User: The target is a MarR family winged helix-turn-helix transcriptional regulator from Sinorhizobium.

Target sequence: MLEGAGITVAERAVLELLCGEPLTVPEAARRLSMKRQFVQRMAASLLAKALIEKKPNPEHRRAYFCAPTPAGRELFNAIHQRELELLHAALGDINQTEVVVALRVMTRVDAAFEELARQWGVEERG

Starting binder sequence: PSPRTRAEREAEKERQSVRLLEGRVFLKIVMEALLQGNTENIAEADTVIDRIFDRPARAVQAQ

The two are predicted to dock like this:
Amino acid sequence: MLEGAGITVAERAVLELLCGEPLTVPEAARRLSMKRQFVQRMAASLLAKALIEKKPNPEHRRAYFCAPTPAGRELFNAIHQRELELLHAALGDINQTEVVVALRVMTRVDAAFEELARQWGVEERG
Amino acid sequence: PSPRTRAEREAEKERQSVRLLEGRVFLKIVMEALLQGNTENIAEADTVIDRIFDRPARAVQAQ
């Protein structure tokens, strides 16, 4: 994987979301198209590593806001910068027209992945 | 193998979901790397990339 910083790709995905804004576990799970209990385990792992922290949510007693600590933000930024540097060196000569087409295709691929993830969740209790 | 317990089916579905999540993460990183060399498209592509994982688009200006 592109991360080599002692967190899993799933943990990195949760950390990335939280670096963008504080979220509850249900909010993060919805964005990732993952079950709440899975994301709760990822959040617990990140908490144990002091990469995120809980913040009180007075309107939602059953869910805490999670947010990155300074260490968590620094780790994510370092991982992200490393990933971009490696891929940019490999992909930097692709022209702008090709990039636009590629982004459109990749957006469609992501939508397909999200739909498959939803289908697996629905089959859980059909 | 024959259909298993609910717990076994759940574990298998979770593994599949994790693989999809990993694929989506990698896809997002590749898209971001492609953009890094094409500054002309930064604002528009930021909006597209932010939709991966259903993130609200950033406003065209900072708050």
């Amino acid at each position: 994987m592109l991360e080599g910083a002692g967190i899993t790709v799933a943990e990195r995905a949760v950390l990335e979301l939280l670096c963008g804004e504080p979220l509850t576990v249900p909010e993060a799970a919805r964005r990732l198209s993952m079950k709440r209990q899975f994301v709760q385990r990822m959040a617990a792992s990140l908490l144990a590593k002091a990469l995120i922290e809980k913040k009180p949510n007075p309107e939602h007693r059953r869910a805490y806001f999670c947010a990155p600590t300074p260490a968590g933000r620094e780790l994510f930024n370092a991982i992200h910068q490393r990933e971009l540097e490696l891929l940019h060196a490999a992909l930097g000569d692709i022209n702008q027209t090709e990039v636009v087409v590629a982004l459109r295709v990749m957006t469609r691929v992501d939508a397909a992945f999200e739909e498959l993830a939803r289908q697996w969740g629905v089959e859980e209790r059909g | 193998p024959s259909p298993r317990t609910r717990a076994e089916r759940e574990a298998e579905k979770e593994r599949q979901s994790v693989r999809l999540l990993e694929g989506r993460v990698f896809l997002k990183i590749v898209m971001e790397a492609l953009l890094q060399g094409n500054t002309e498209n930064i604002a528009e592509a930021d909006t597209v990339i932010d939709r991966i994982f259903d993130r609200p688009a950033r406003a065209v200006q900072a708050q």

Model: All structures and binding effects here are computed rather than measured, and may be mistaken.

User: Binder Q16 lies against target W120. What does Q16K do?

Model: It is predicted to be neutral, so the parent sequence stays. Lysine keeps the W120 contact, probably because either side chain can rest its carbon stem on the ring.

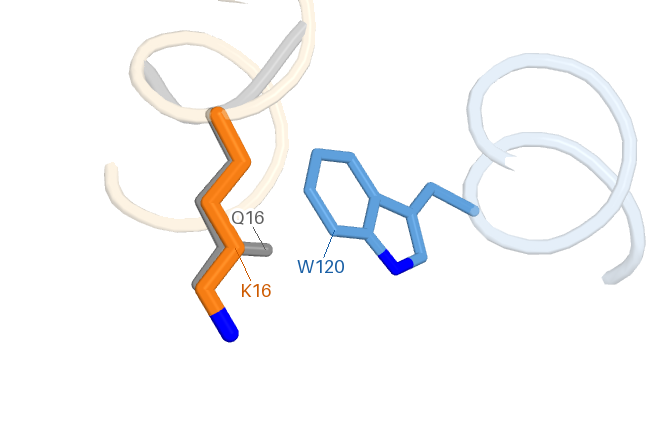
Q16K beside target W120, with the old side chain gray, the new one orange and target residues blue. Here and below, any dashes link polar atoms that lie close in one sampled model; the description keeps to bonds found in a majority of the models.

User: What about L21M+E32Q? L21 sits among target A10, A13, L32 and M34, while binder E32 hydrogen-bonds to target H80 near the like-charged E16.

Model: Predicted affinity hardly moves, and neither mutation is kept. The binder repositions, M21 retains target A10 and M34, and Q32 only grazes its neighbors. Relief from charge repulsion may offset the lost contacts.

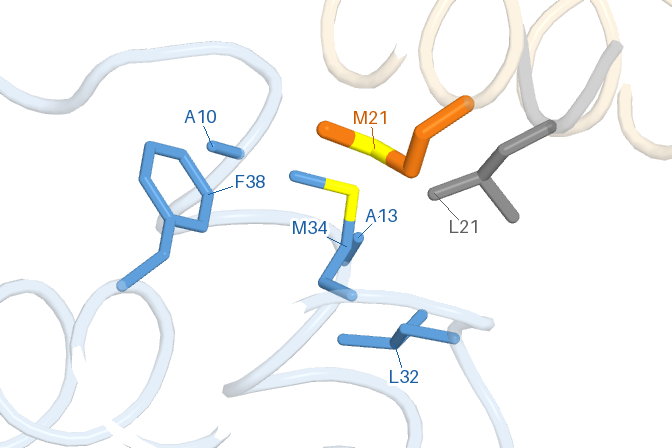
L21M with target A10, A13, L32, M34 and F38.

User: And E32D+V48L, where the first helix meets target H80 and V48, on the second, touches target T107?

Model: The design scores level with the parent sequence, which stays. D32 preserves both the H80 bond and the unfavorable charge near target E16, while L48 moves to target L103 and R104.

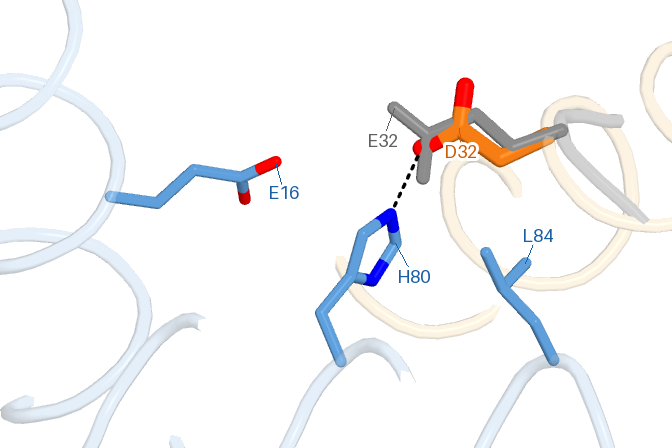
E32D with target E16, H80 and L84.

User: Binder A33 rests on target L87. How does A33V fare?

Model: Predicted affinity falls. Valine also reaches target L84, H88 and L91, but binder I29, L34 and N38 lose contacts. The extra bulk may prop the helix away from the surface.

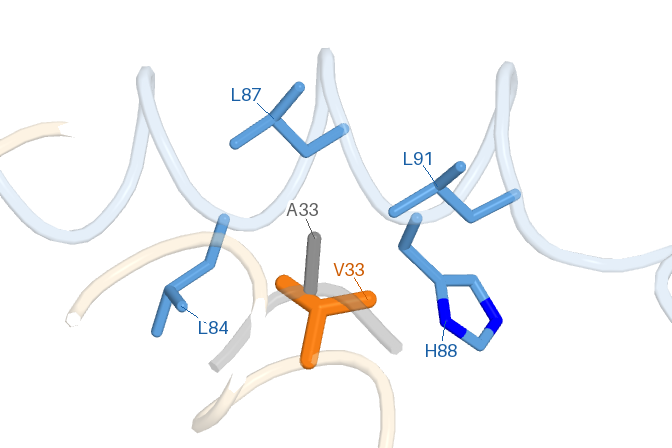
A33V with target L84, L87, H88 and L91.

User: What about L21V alone, in the pocket of target A10, A13, L32 and M34?

Model: The modelled interaction gets much weaker. Valine touches only M34, so it seems too short to fill this hydrophobic pocket.

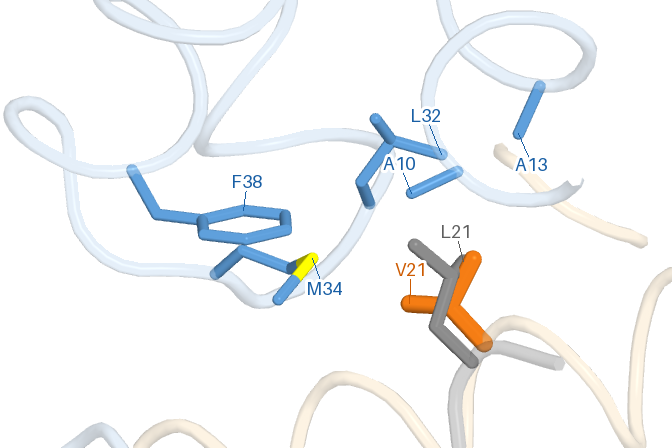
L21V with target A10, A13, L32, M34 and F38.

User: Next is V18W+L20F+V48S. V18 touches target F38, L20 meets target F113, L116, A117 and W120, and V48 contacts target T107.

Model: This is expected to be a far weaker binder. W18 spreads onto target A10, M34 and M42, F20 keeps the same partners, and S48 loses steady contact. Crowding or the lost packing at 48 could be responsible, but the effects can't be separated.

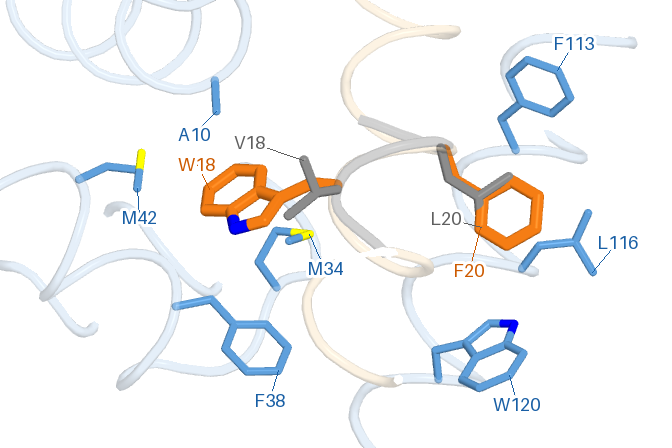
L20F and V18W with target A10, M34, F38, M42, F113, L116 and W120.

User: And L21F+F53L? L21 occupies the pocket by target A10, and F53 leans on target R31 and L32.

Model: Predicted affinity falls sharply. F21 adds target F38, but binder E14, S17 and V25 lose contacts, and L53 has no steady partner. The ring at 21 may displace its neighbors, though losing F53 could also matter.

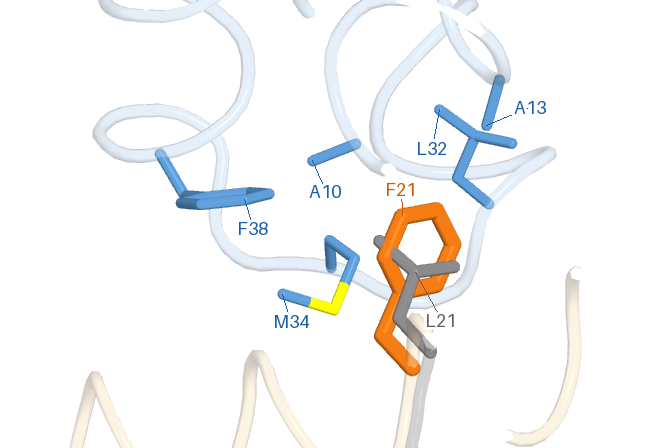
L21F with target A10, A13, L32, M34 and F38.

User: Binder M31 touches target L103 and M106. What does M31Y do?

Model: It is predicted to be deleterious. Tyrosine keeps both partners, but binder L34 loses target V99, and binder R24 loses its salt bridge. A rigid ring probably fits less easily than flexible methionine.

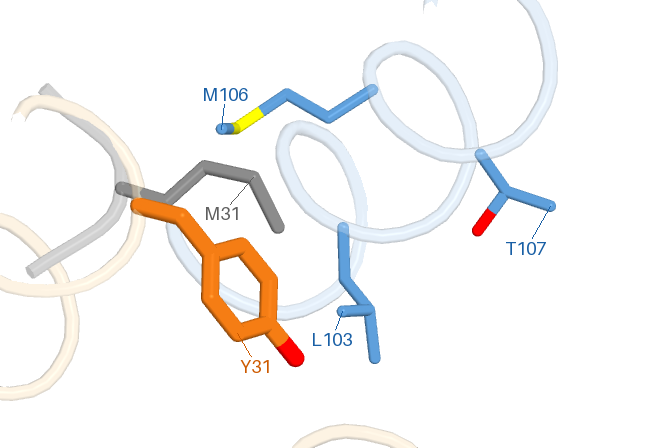
M31Y with target L103, M106 and T107.

User: R24 forms that salt bridge with target D110 and also contacts target F113 and E114. What about R24W?

Model: Predicted affinity rises, and this becomes the parent sequence. The binder settles differently: W24 meets target L32, while binder V30, E32 and A33 gain contacts with target L87, L84 and H88 respectively. Binder Q16 and L20 lose contacts around target F113 to W120. The benefit may come from this new seating more than from tryptophan itself.

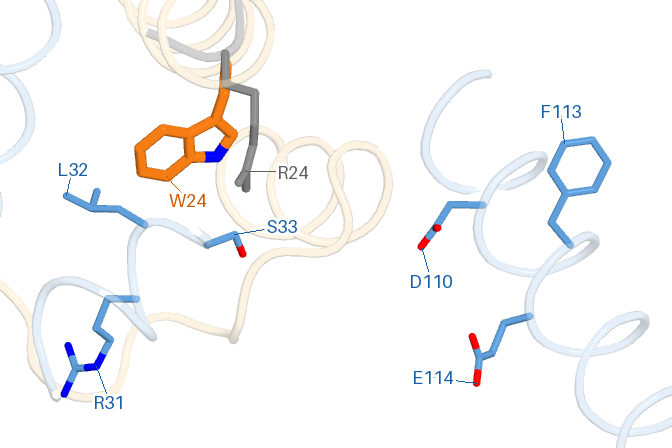
R24W with target R31, L32, S33, D110, F113 and E114.

User: Then W24K+Q61W? W24 touches target L32, and Q61 has no steady partner.

Model: The design scores above the parent sequence, so both mutations carry forward. K24 only brushes target R31 and L32, and W61 has no steady contact, so neither explains the result directly. The second helix does gain contacts, through I49 with target M106 and R55 with target D110 and F113.

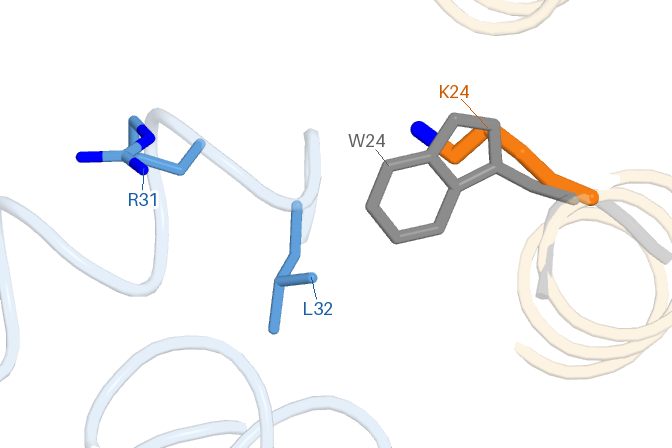
W24K with target R31 and L32.

User: What about N41E+E44R+P56L? Binder N41 and E44 touch target L103, E44 also hydrogen-bonds to target T107, and P56 makes no steady contact.

Model: The modelled interaction gets stronger, and all three enter the parent sequence. E41 meets target V100, R44 keeps L103 without the T107 bond, and L56 stays off the interface. Binder M31 gains target V99 and L103, although I49 and R55 lose some contacts. Removing proline may steady the second helix, but no mutation can be credited alone.

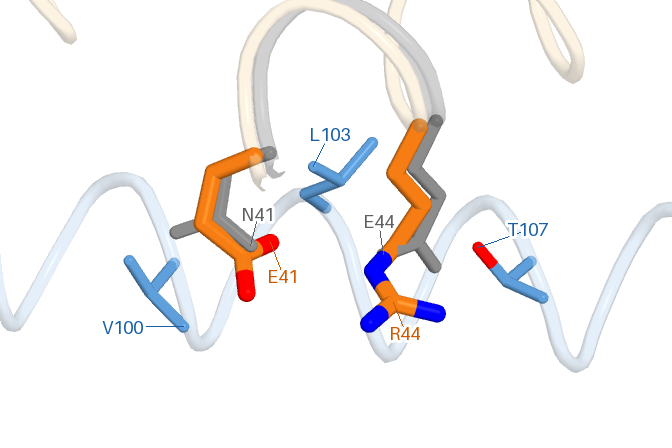
E44R and N41E with target V100, L103 and T107.

User: And L21M+I29V+E32L? L21 now touches target A10, A13 and M34; I29 meets target L2, R12, E83 and L87; and E32 bonds to target H80 beside L84.

Model: Predicted affinity falls. M21 adds target L32 and F38, but V29 loses target L2 and R12, and the new leucine cannot bond to H80. Since L21M appeared in a neutral design, the other two are likelier causes.

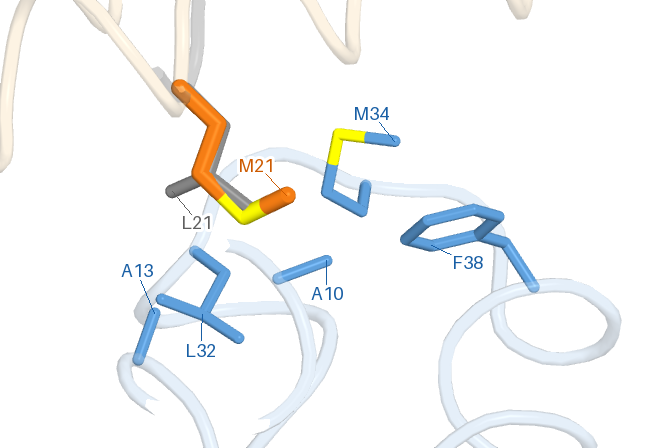
L21M with target A10, A13, L32, M34 and F38.

User: Binder L34 nestles against target L91, I94 and V99. How does L34E do?

Model: It is expected to be a weaker binder. Glutamate retains only V99, and nearby contacts with target L87, Q96 and V100 disappear. This greasy patch probably suits a charge poorly.

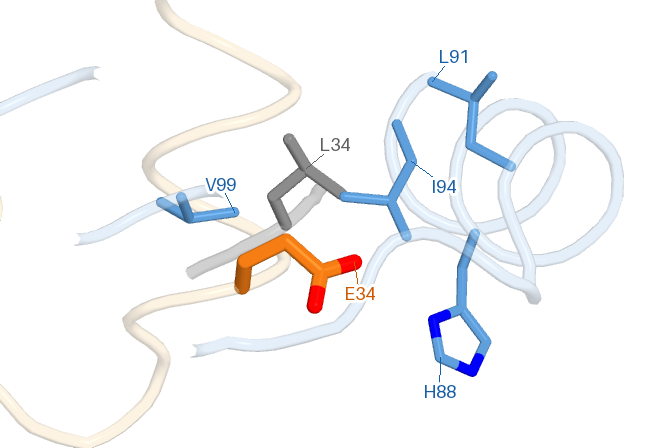
L34E with target H88, L91, I94 and V99.

User: What about V30W+E32N+R51Y? V30 touches target L87, E32 bonds to target H80, and R51 forms a salt bridge with target D110.

Model: The design scores far below the parent sequence. W30 adds target L91, N32 stays against H80 without the bond, and Y51 only skims D110. Lost polar interactions and tryptophan's bulk are both plausible causes.

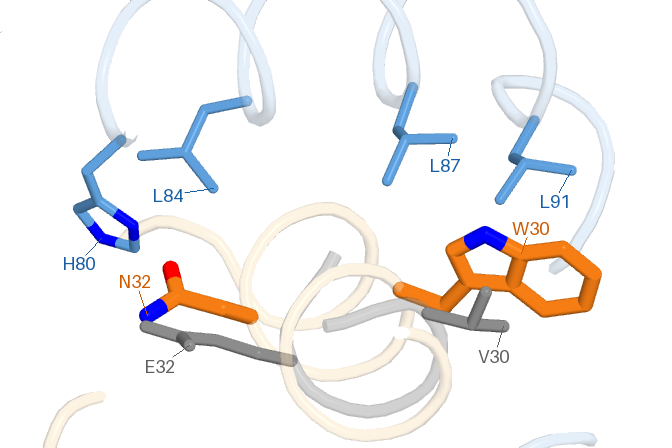
E32N and V30W with target H80, L84, L87 and L91.

User: And Q16R+I29R+R44E? Q16 now has no steady partner, I29 lies among target L2, R12, E83 and L87, and R44 touches target L103.

Model: The combination is predicted to be deleterious. R16 stays free, R29 forms a salt bridge with target E16 and a bond to target H80, and E44 regains target T107. However, R29 leaves L2, R12 and E83, so the new polar links may not repay the lost packing.

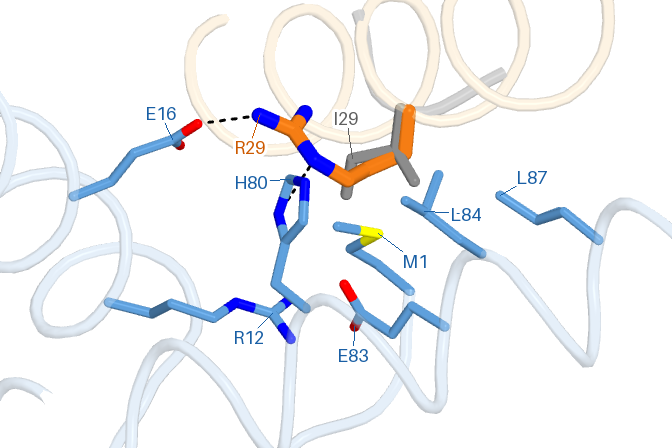
I29R with target M1, R12, E16, H80, E83, L84 and L87.

User: How about L21F+I29V+L34A, at the sites around target A10, L87 and V99 respectively?

Model: The modelled interaction gets far weaker. F21 adds target L32, but V29 loses target L2 and R12. A34 bonds to target Q96 through its backbone while giving up target L91 and I94. Shrinking two hydrophobic anchors probably hurts, and F21 may contribute.

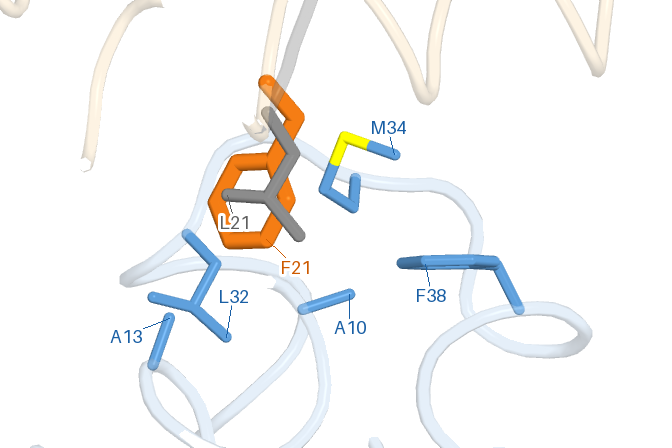
L21F with target A10, A13, L32, M34 and F38.

User: Binder Q36, in the loop, makes a backbone hydrogen bond to target Q96. What does Q36S do?

Model: Predicted affinity is essentially unchanged, and the parent sequence stays. Serine keeps the bond, as expected of an interaction that doesn't use the side chain.

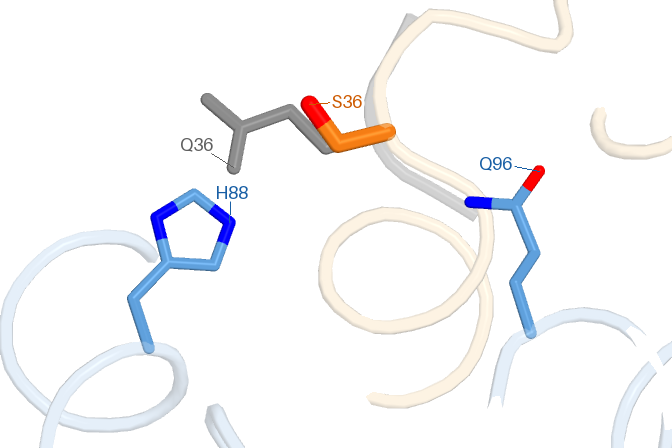
Q36S with target H88 and Q96.

User: And D54R+W61M? D54 hydrogen-bonds to target S33, and W61 now rests on target K35.

Model: The pair is predicted to be neutral and isn't kept. R54 only grazes S33, M61 still touches K35, and binder E10 gains a salt bridge with K35. Neither original side chain seems essential.

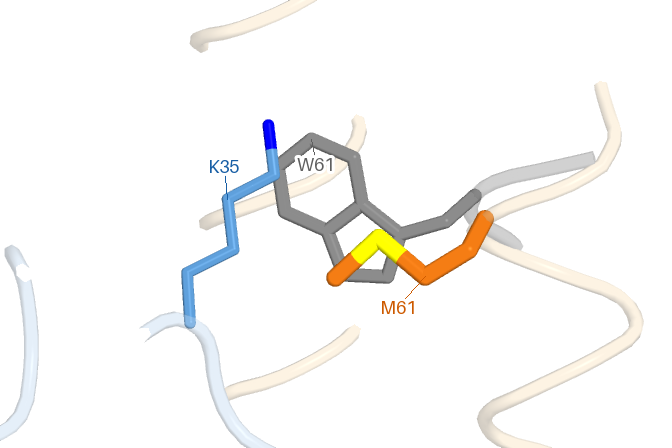
W61M with target K35.

User: Which design is best overall, and what does this target want?

Model: The best carries R24K+N41E+E44R+P56L+Q61W. It is expected to be a far stronger binder than the start, with a confidently modelled interface.

Final sequence: PSPRTRAEREAEKERQSVRLLEGKVFLKIVMEALLQGNTEEIARADTVIDRIFDRLARAVWAQ

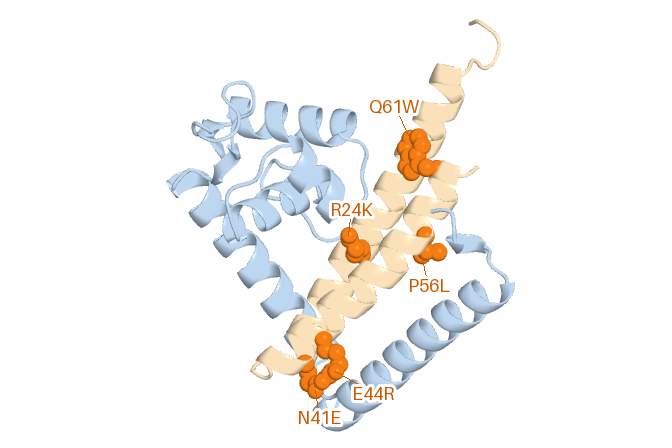
The final complex, with the target pale blue, the binder pale orange and side chains that differ from the start as orange spheres.

The predictions favor well-fitted hydrophobic side chains along the binder's first helix. They prefer leucine at 21 by target A10, A13 and M34, with methionine possibly tolerated, and leucine at 34 against target L91, I94 and V99. They favor small alanine at 33 by target L87, flexible methionine at 31 by target V99 and L103, and, less certainly, isoleucine at 29. Position 24 does better without its starting arginine.

On the second helix, the best design lays E41, R44 and V48 along target V100 to T107, with R51 and R55 pairing with target D110. Binder E32 bonds to target H80. These contacts were never tested singly, while positions 16 and 36 tolerate the changes tried.

The predictions argue against shortening 21, charging 34 or enlarging 31 and 33. Aromatics at 18, 20, 21 and 30 are also suspect, though only tried in combinations. Extra contacts at one position often come with losses at others, so the fit of the whole helix appears to matter most.